User: My target is a Crp/Fnr family transcriptional regulator from Prolixibacteraceae, or possibly one domain of it.

Target sequence: MPLNKLEKCVGCKCMSAPFKKLTNEELIQINRNRVEVNFKKGEIIAKQGALAAHIIYIKSGLVKVYREHANDELILSVENQGKLLGLQALYSKNIYPYSVKAYTDTSVCLHDISTIDSFIHNNAAFSASILHHLNDESLFSYNRMACLTLKQLHGRFADLLLCFSLRLFKRKKFSVPISKKDMAAITNMSQESLSRVIKEFVSEKIIELKGKEITILDFDRVRHLSQVG

Starting minibinder, 83 residues: SDDDDKKVEDEDGYTLRDQMTFWKNAVFDYEHGDGMAALDPSDFSDEELERLRRAIREGAKRERYAPLVRRFRRALREIERLR

Structure prediction before any mutation:
Amino acid sequence: MPLNKLEKCVGCKCMSAPFKKLTNEELIQINRNRVEVNFKKGEIIAKQGALAAHIIYIKSGLVKVYREHANDELILSVENQGKLLGLQALYSKNIYPYSVKAYTDTSVCLHDISTIDSFIHNNAAFSASILHHLNDESLFSYNRMACLTLKQLHGRFADLLLCFSLRLFKRKKFSVPISKKDMAAITNMSQESLSRVIKEFVSEKIIELKGKEITILDFDRVRHLSQVG
Amino acid sequence: SDDDDKKVEDEDGYTLRDQMTFWKNAVFDYEHGDGMAALDPSDFSDEELERLRRAIREGAKRERYAPLVRRFRRALREIERLR
């Protein structure tokens, strides 16, 4: 890859925070084998248990990150542009510890895992940034586990609304390209319970629902339910 | 006031009040969030941080938003440093 393409990437949004810690020579190295891939809605981007040749950076789109056991799924998170995925493979024998599936048309950058591993060993600033990122993912997992086991159903759904609005879509009105089945799984409730909770939120004017479009009408009440639930 | 807040709309048509409410909750989740709602510095794109900067600039023109503006400035500085 020519140097001018590398400098262009340095000045744009496709460059993740850890990669900002790389020298110019290291950036040339990682970009030499960088591959941009487009996935259609429903396609598998990474398969649990497969050899991980790449670390995945989401350029655009929405994805499900999940573990599989028999015919069941445990949804770990929903992620969109800017997220690095697959980092855990670096220290799990280069095997993806989870699957990634596209909820929408998704574009990713695939970065060579062995090259990233070499940067971890040879660049302390990059290594510290990766540790910080992995620590943030660990804390997220603890907080999610606490939510799913300690909160009531209305609080879990309130948390999901805040996640959609404040973390993923960054809007008070947004379209949700996630099935009711998966939203029920994300919040660890039956689809029947989820439908009842949604209906209550609509009837109480907490949200407005038009097809797949949700508008949060009352953030204070969503926050309250998140906190007490 | 509602009328003054309506004079300041962002590119999505959100009033200043809507922007302040949104960022109050986003900054809260950055500072204290847990579970699915937790926010990290990596959850903020440059475009999203520019939206926060705009909310800070417009909110700073109104005394009623001064506490939120101070909190947003603090969060923005930390996010920019850690991201």

What is the binding site like?

Advisor: It is mostly helical. The target's Leu160, Leu162, Leu166 and Phe219 offer hydrophobic surface, accompanied by basic Arg167, Lys170, Arg171, Lys172 and Arg223 and acidic Asp136, Asp159 and Asp220. The binder meets it mainly with its second helix and the following loop. All structures and binding outcomes here are computed, not measured. Each trial mutates the best binder so far, the template, and is compared with it.

User: How would binding shift if the binder took on Asp40Glu and Arg51Phe?

Advisor: It is predicted to barely shift, so the starting design remains the template. In the binder's loop, Glu40 reaches target Leu139 but still holds a negative charge beside target Asp136. In helix 3, Phe51 gives up a hydrogen bond to the backbone of target Lys170, while removing a positive charge near target Arg171. The gains and losses may cancel.

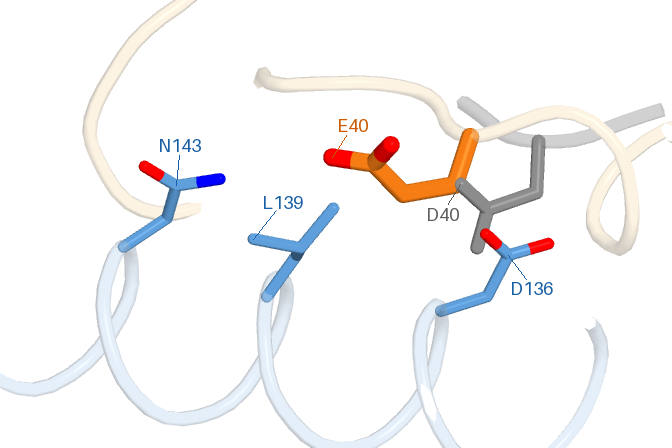
Asp40Glu, with the old side chain gray, the new one orange, and target Asp136, Leu139 and Asn143 blue. Here and below, any dashes link polar atoms that lie close in one sampled model; the discussion ignores those that don't recur across predictions.

User: Are Asp46Gln and Leu82Thr together harmful or helpful to the complex?

Advisor: Very harmful, by prediction. Binder Asp46 in helix 3 rests against target Lys13, while Leu82 in helix 4 has no lasting contact with the target. The variant cannot be placed reliably, so the contacts do not reveal which mutation is responsible.

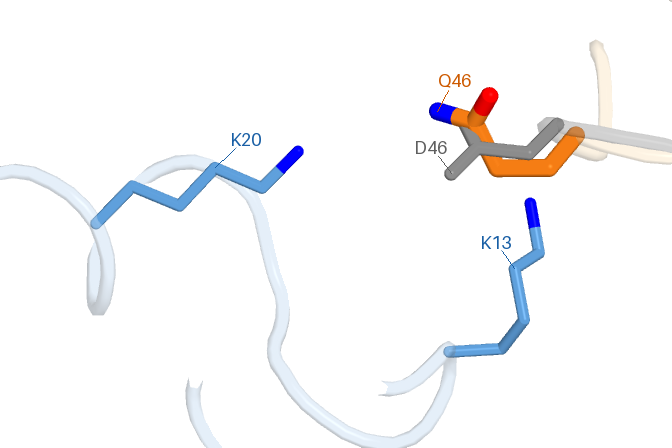
Asp46Gln overlaid on the template's pose, with target Lys13 and Lys20.

User: Should I expect Phe22Ile to leave binding intact, or change it?

Advisor: Expect a large change for the worse. Phe22, on binder helix 2, nestles against target Leu166, Lys170 and Arg171, and with isoleucine no dependable bound arrangement emerges. Hydrophobicity alone seems insufficient: a flat ring probably fits along those long side chains better than a shorter, branched group.

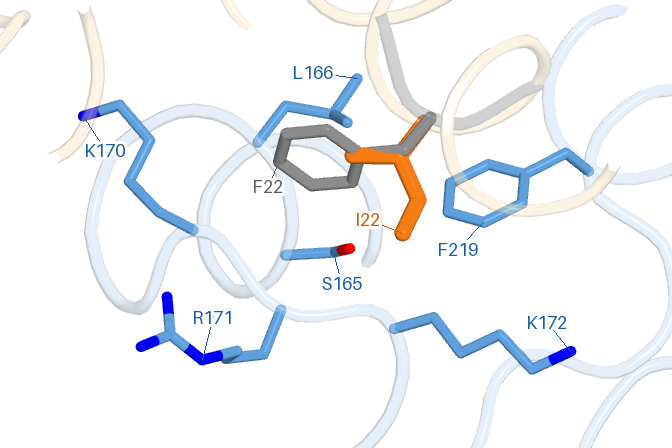
Phe22Ile overlaid on the template's pose, with target Leu166, Lys170 and Arg171.

User: Is binding gained or reduced with Phe22Gly and Asp46Gln?

Advisor: Predicted binding is greatly reduced. Glycine removes the ring that meets target Leu166, Lys170 and Arg171 and may loosen helix 2, while Gln46 removes the charge near target Lys13. The binder's position becomes uncertain, and this trial cannot divide the blame.

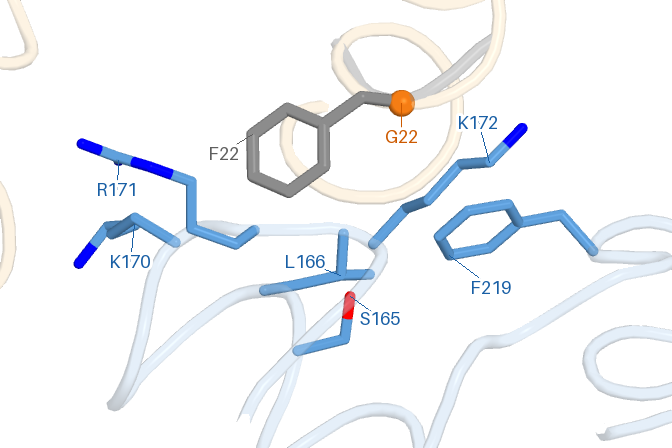
Phe22Gly overlaid on the template's pose, with target Leu166, Lys170 and Arg171.

User: I'm planning to introduce Asp12Tyr. What happens to binding?

Advisor: Predicted binding increases, and this variant becomes the template. The binder's loop residue Asp12 forms a salt bridge with target Arg171. Tyrosine gives up that bridge but still lies against the arginine. Aromatic rings pair well with arginine's flat, charged end, which may explain the gain.

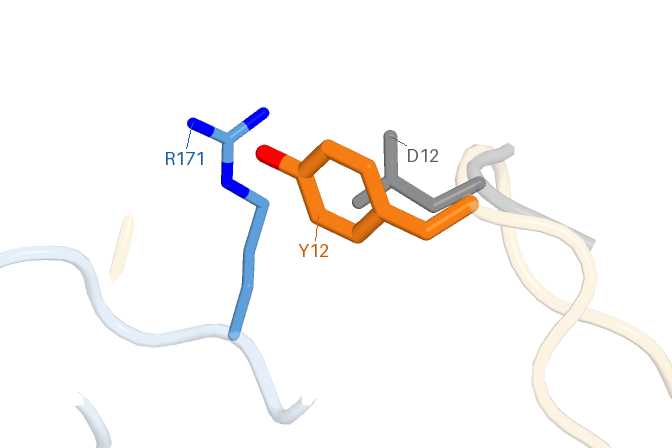
Asp12Tyr beside target Arg171.

User: How would binding shift with Asn25Asp and Met36Pro?

Advisor: It is predicted to weaken sharply, leaving no trustworthy model of the complex. In the template, Asn25 on helix 2 touches target Leu166 and Phe219 and hydrogen-bonds to Arg223, while the binder's loop residue Met36 sits against target Leu160, Cys163 and Ile186. Aspartate lacks the amide's hydrogen-bond donor, and proline is short and constrains the backbone. Either could be costly.

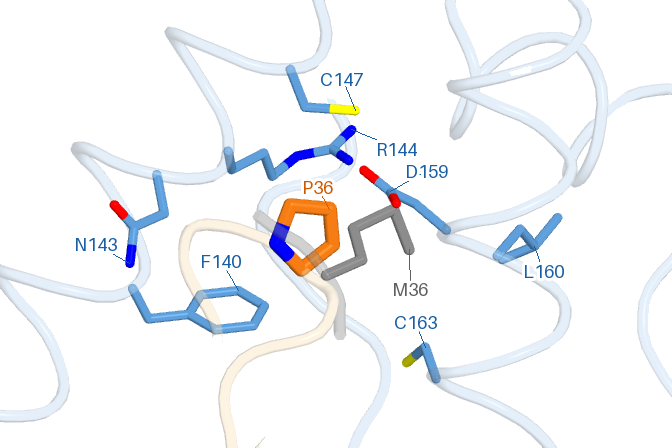
Met36Pro overlaid on the template's pose, with target Phe140, Asp159, Leu160 and Cys163.

User: Do Thr21Lys and Phe28Ser help or harm the complex?

Advisor: They harm it in the prediction. On binder helix 2, Thr21 leans on target Phe219 and Phe28 on target Arg223. Afterwards, Lys21 only grazes target Asp220, and Ser28 hardly reaches the arginine. Lost packing at one or both positions is the likely cause.

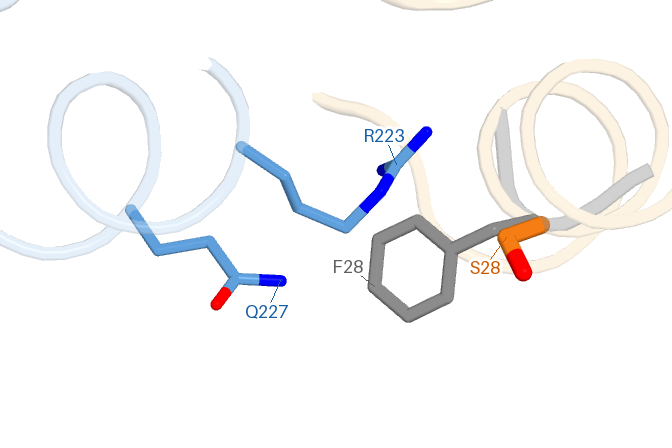
Phe28Ser with target Arg223 and Gln227.

User: Would Asp34Leu with Glu48Gly leave binding intact, or change it?

Advisor: Modelled binding changes greatly, for the worse. The binder's loop residue Asp34 forms a salt bridge with target Lys151, and Glu48 in helix 3 does so with target Lys170. Neither replacement can pair with a lysine's charge, which may be why the variant finds no convincing placement. Their separate effects are unknown.

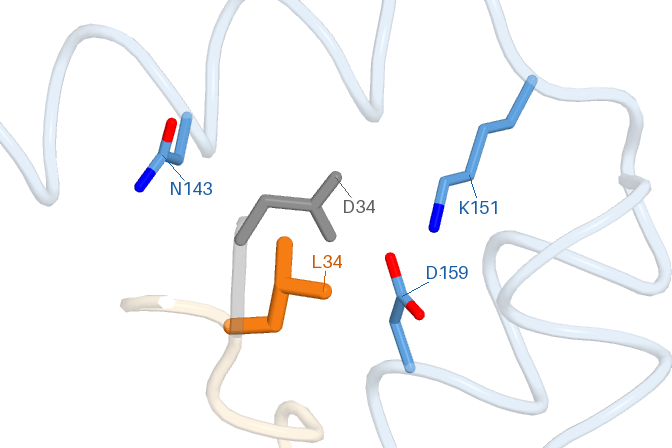
Asp34Leu overlaid on the template's pose, with target Asn143, Lys151 and Asp159.

User: Is binding gained or reduced with Arg83Asn?

Advisor: Neither; it is predicted to be about the same, and the template stays. Arg83, at the binder's tail end, puts a positive charge near target Lys20. Asparagine removes that charge and touches target Ala17, but this end of the chain seems to contribute little either way.

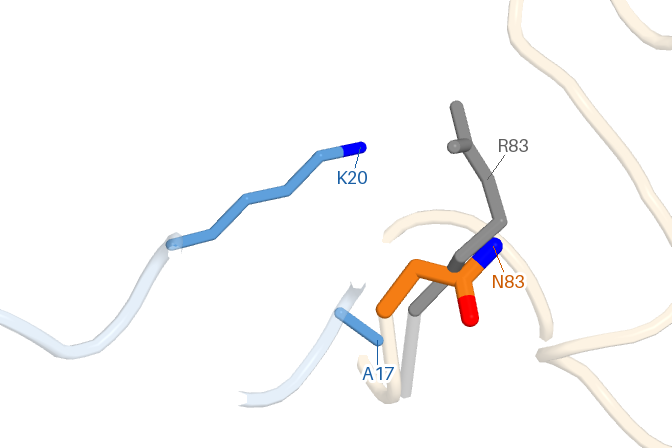
Arg83Asn with target Ala17 and Lys20.

User: Suppose I introduce Ala38Tyr. What happens?

Advisor: Computed binding drops steeply. Ala38, in the binder's loop, just brushes target Asn143 and Arg167, and the tyrosine variant has no well-defined position on the target. A bulky ring may crowd the interface or distort the loop, since light contact need not mean spare room.

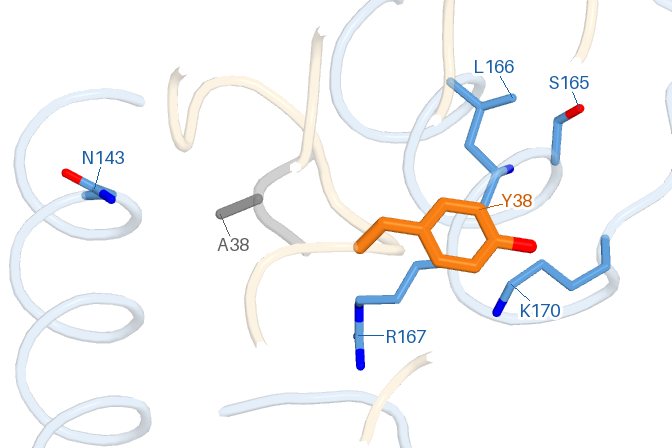
Ala38Tyr overlaid on the template's pose, with target Asn143, Leu166 and Arg167.

User: How would binding shift if the binder took on Asp40Thr and Glu48Asp?

Advisor: It is predicted to strengthen, and both mutations join the template. Thr40 keeps the loop against target Asp136 without opposing it with another negative charge. Asp48, though shorter than glutamate, preserves helix 3's salt bridge with target Lys170. Relief of repulsion is plausible, and fits the neutral trial containing the still acidic Glu40, but neither mutation is tested alone.

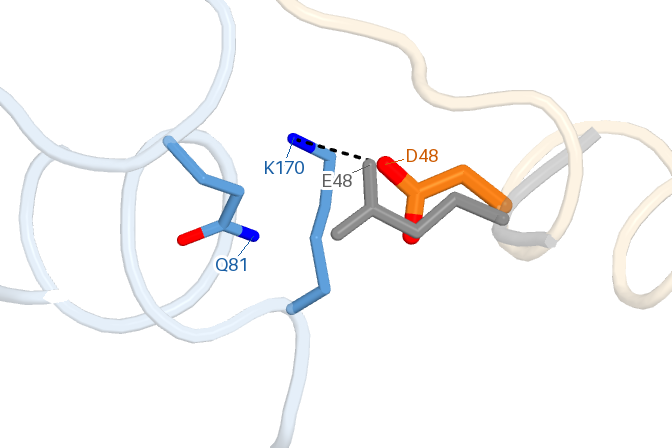
Glu48Asp with target Gln81 and Lys170.

User: Is Phe22Tyr harmful or helpful?

Advisor: Harmful, according to the prediction. The ring still meets target Leu166, Lys170 and Arg171, but binder Tyr14 loses its hydrogen bonds to the backbone of target Lys172 and Lys173. The added hydroxyl may nudge that neighbouring region out of alignment. The penalty is milder than isoleucine's, suggesting that the site prefers a ring, ideally a plain one.

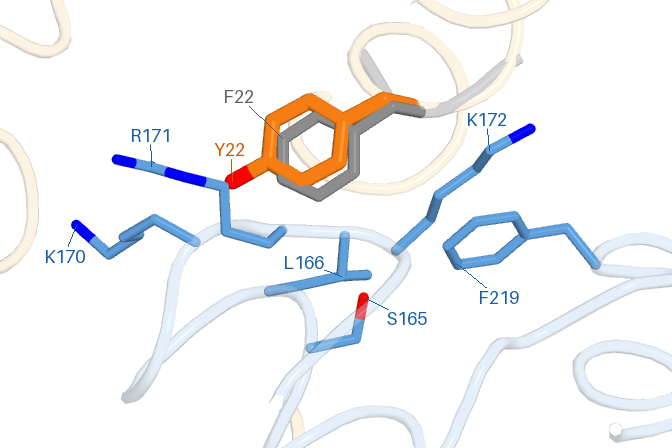
Phe22Tyr with target Leu166, Lys170, Arg171 and Lys172.

User: Should I expect Tyr14Asp and Leu39Tyr to leave binding intact?

Advisor: Expect them to change it for the worse. Both sit in binder loops. Tyr14 lies along target Arg171 and Lys172 and hydrogen-bonds to the nearby backbone, whereas Asp14 makes no persistent contact despite its complementary charge. Tyr39 retains leucine's contacts with target Leu166 and Arg167, adding Lys170 and a hydrogen bond to Leu166's backbone, but binder Asp43 loses its salt bridge to target Arg167. The losses apparently outweigh the additions.

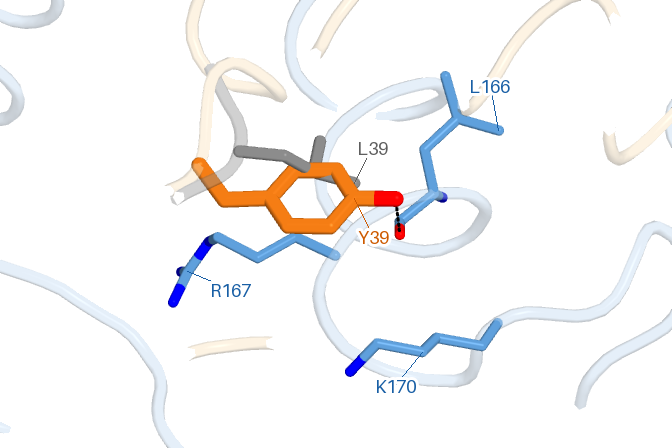
Leu39Tyr with target Leu166, Arg167 and Lys170.

User: Is binding gained or reduced with Asp29Met and Ser42Arg?

Advisor: A large gain is predicted, and both enter the template. On helix 2, Met29 trades a salt bridge with target Arg223 for hydrophobic contact with target Leu162 and Leu166. In the loop, Arg42 replaces serine's hydrogen bond to target Lys83 with packing against target His132 and a salt bridge to Asp136. Binder Asn25 also gains a hydrogen bond to target Asp220. Covering the leucines and pairing the acid may both help, in unknown proportions.

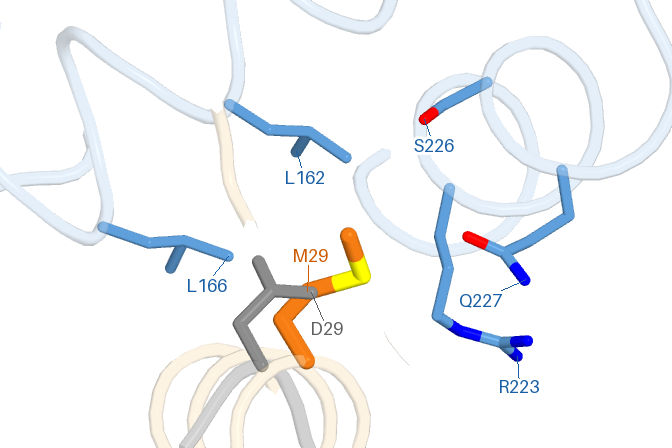
Asp29Met with target Leu162, Leu166 and Arg223.

User: I'm planning to introduce Asp43Pro. What happens to binding?

Advisor: It decreases greatly in the prediction. The binder's loop residue Asp43 rests on target Arg167, and its backbone hydrogen-bonds to target Lys170. Pro43 holds neither contact, and binder Met36 loses touch with target Phe140 and Cys163. Proline's rigid backbone probably reshapes the loop well beyond its own position.

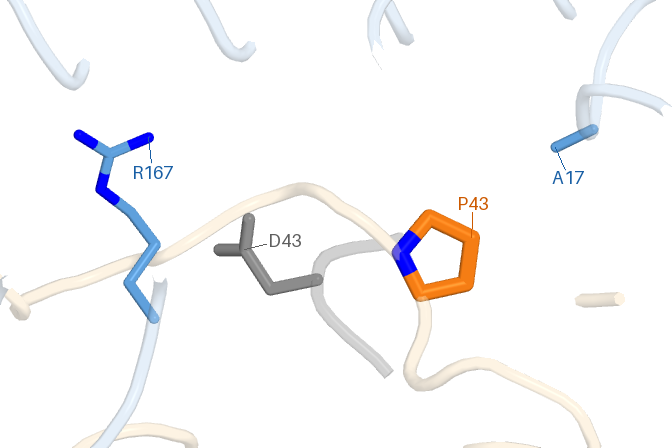
Asp43Pro with target Ala17 and Arg167.

User: How would binding shift with Asn25Ile?

Advisor: It is expected to weaken severely. Asn25 on helix 2 sits against target Phe219 and hydrogen-bonds to target Asp220 and Arg223. Isoleucine's side chain cannot make those bonds, and no reliable complex is predicted. This spot appears to need a compact polar group.

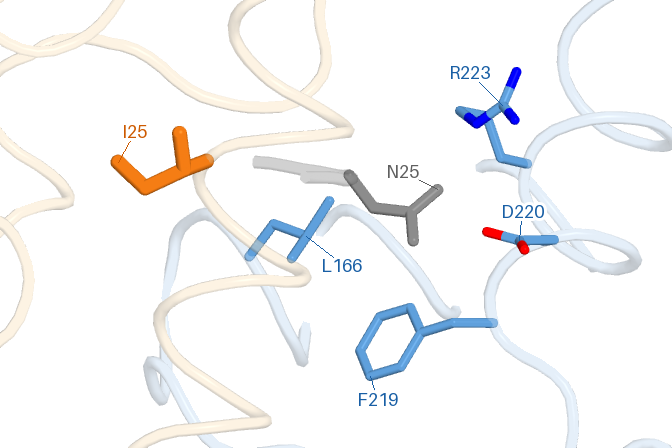
Asn25Ile overlaid on the template's pose, with target Phe219, Asp220 and Arg223.

User: Which design ranks best overall?

Advisor: The one carrying Asp12Tyr, Asp29Met, Asp40Thr, Ser42Arg and Glu48Asp. It ranks far above the start in predicted binding, and its interface is modelled with confidence.

Its sequence: SDDDDKKVEDEYGYTLRDQMTFWKNAVFMYEHGDGMAALTPRDFSDEDLERLRRAIREGAKRERYAPLVRRFRRALREIERLR

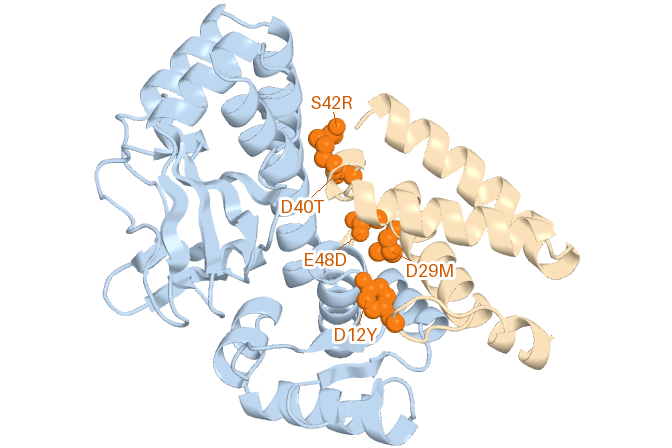
The whole final complex, with the target pale blue, the binder pale orange and side chains that differ from the start as orange spheres.

User: What does this target want from a binder?

Advisor: The predictions favor a hydrophobic center: binder Phe22, Met29 and Leu39 around target Leu166, with binder Met36 reaching target Phe140, Leu160 and Ile186. They also favor aromatic rings along the target's basic side chains, with binder Tyr12 and Tyr14 at target Arg171 and binder Phe28 at target Arg223. Binder position 25 suits asparagine, which can both donate and accept hydrogen bonds.

Around that center, they favor matched charges: acids at binder positions 34 and 48 for target Lys151 and Lys170, and neutral Thr40 with positive Arg42 facing target Asp136. These charge preferences, like those at binder positions 14, 28, 29, 36 and 39, rest on paired mutations and are less certain.

They disfavor replacing the binder's Phe22, even with tyrosine, adding bulk at position 38, and putting isoleucine at 25. Proline in the binder's contact loop also fares poorly, at position 43 and possibly at 36.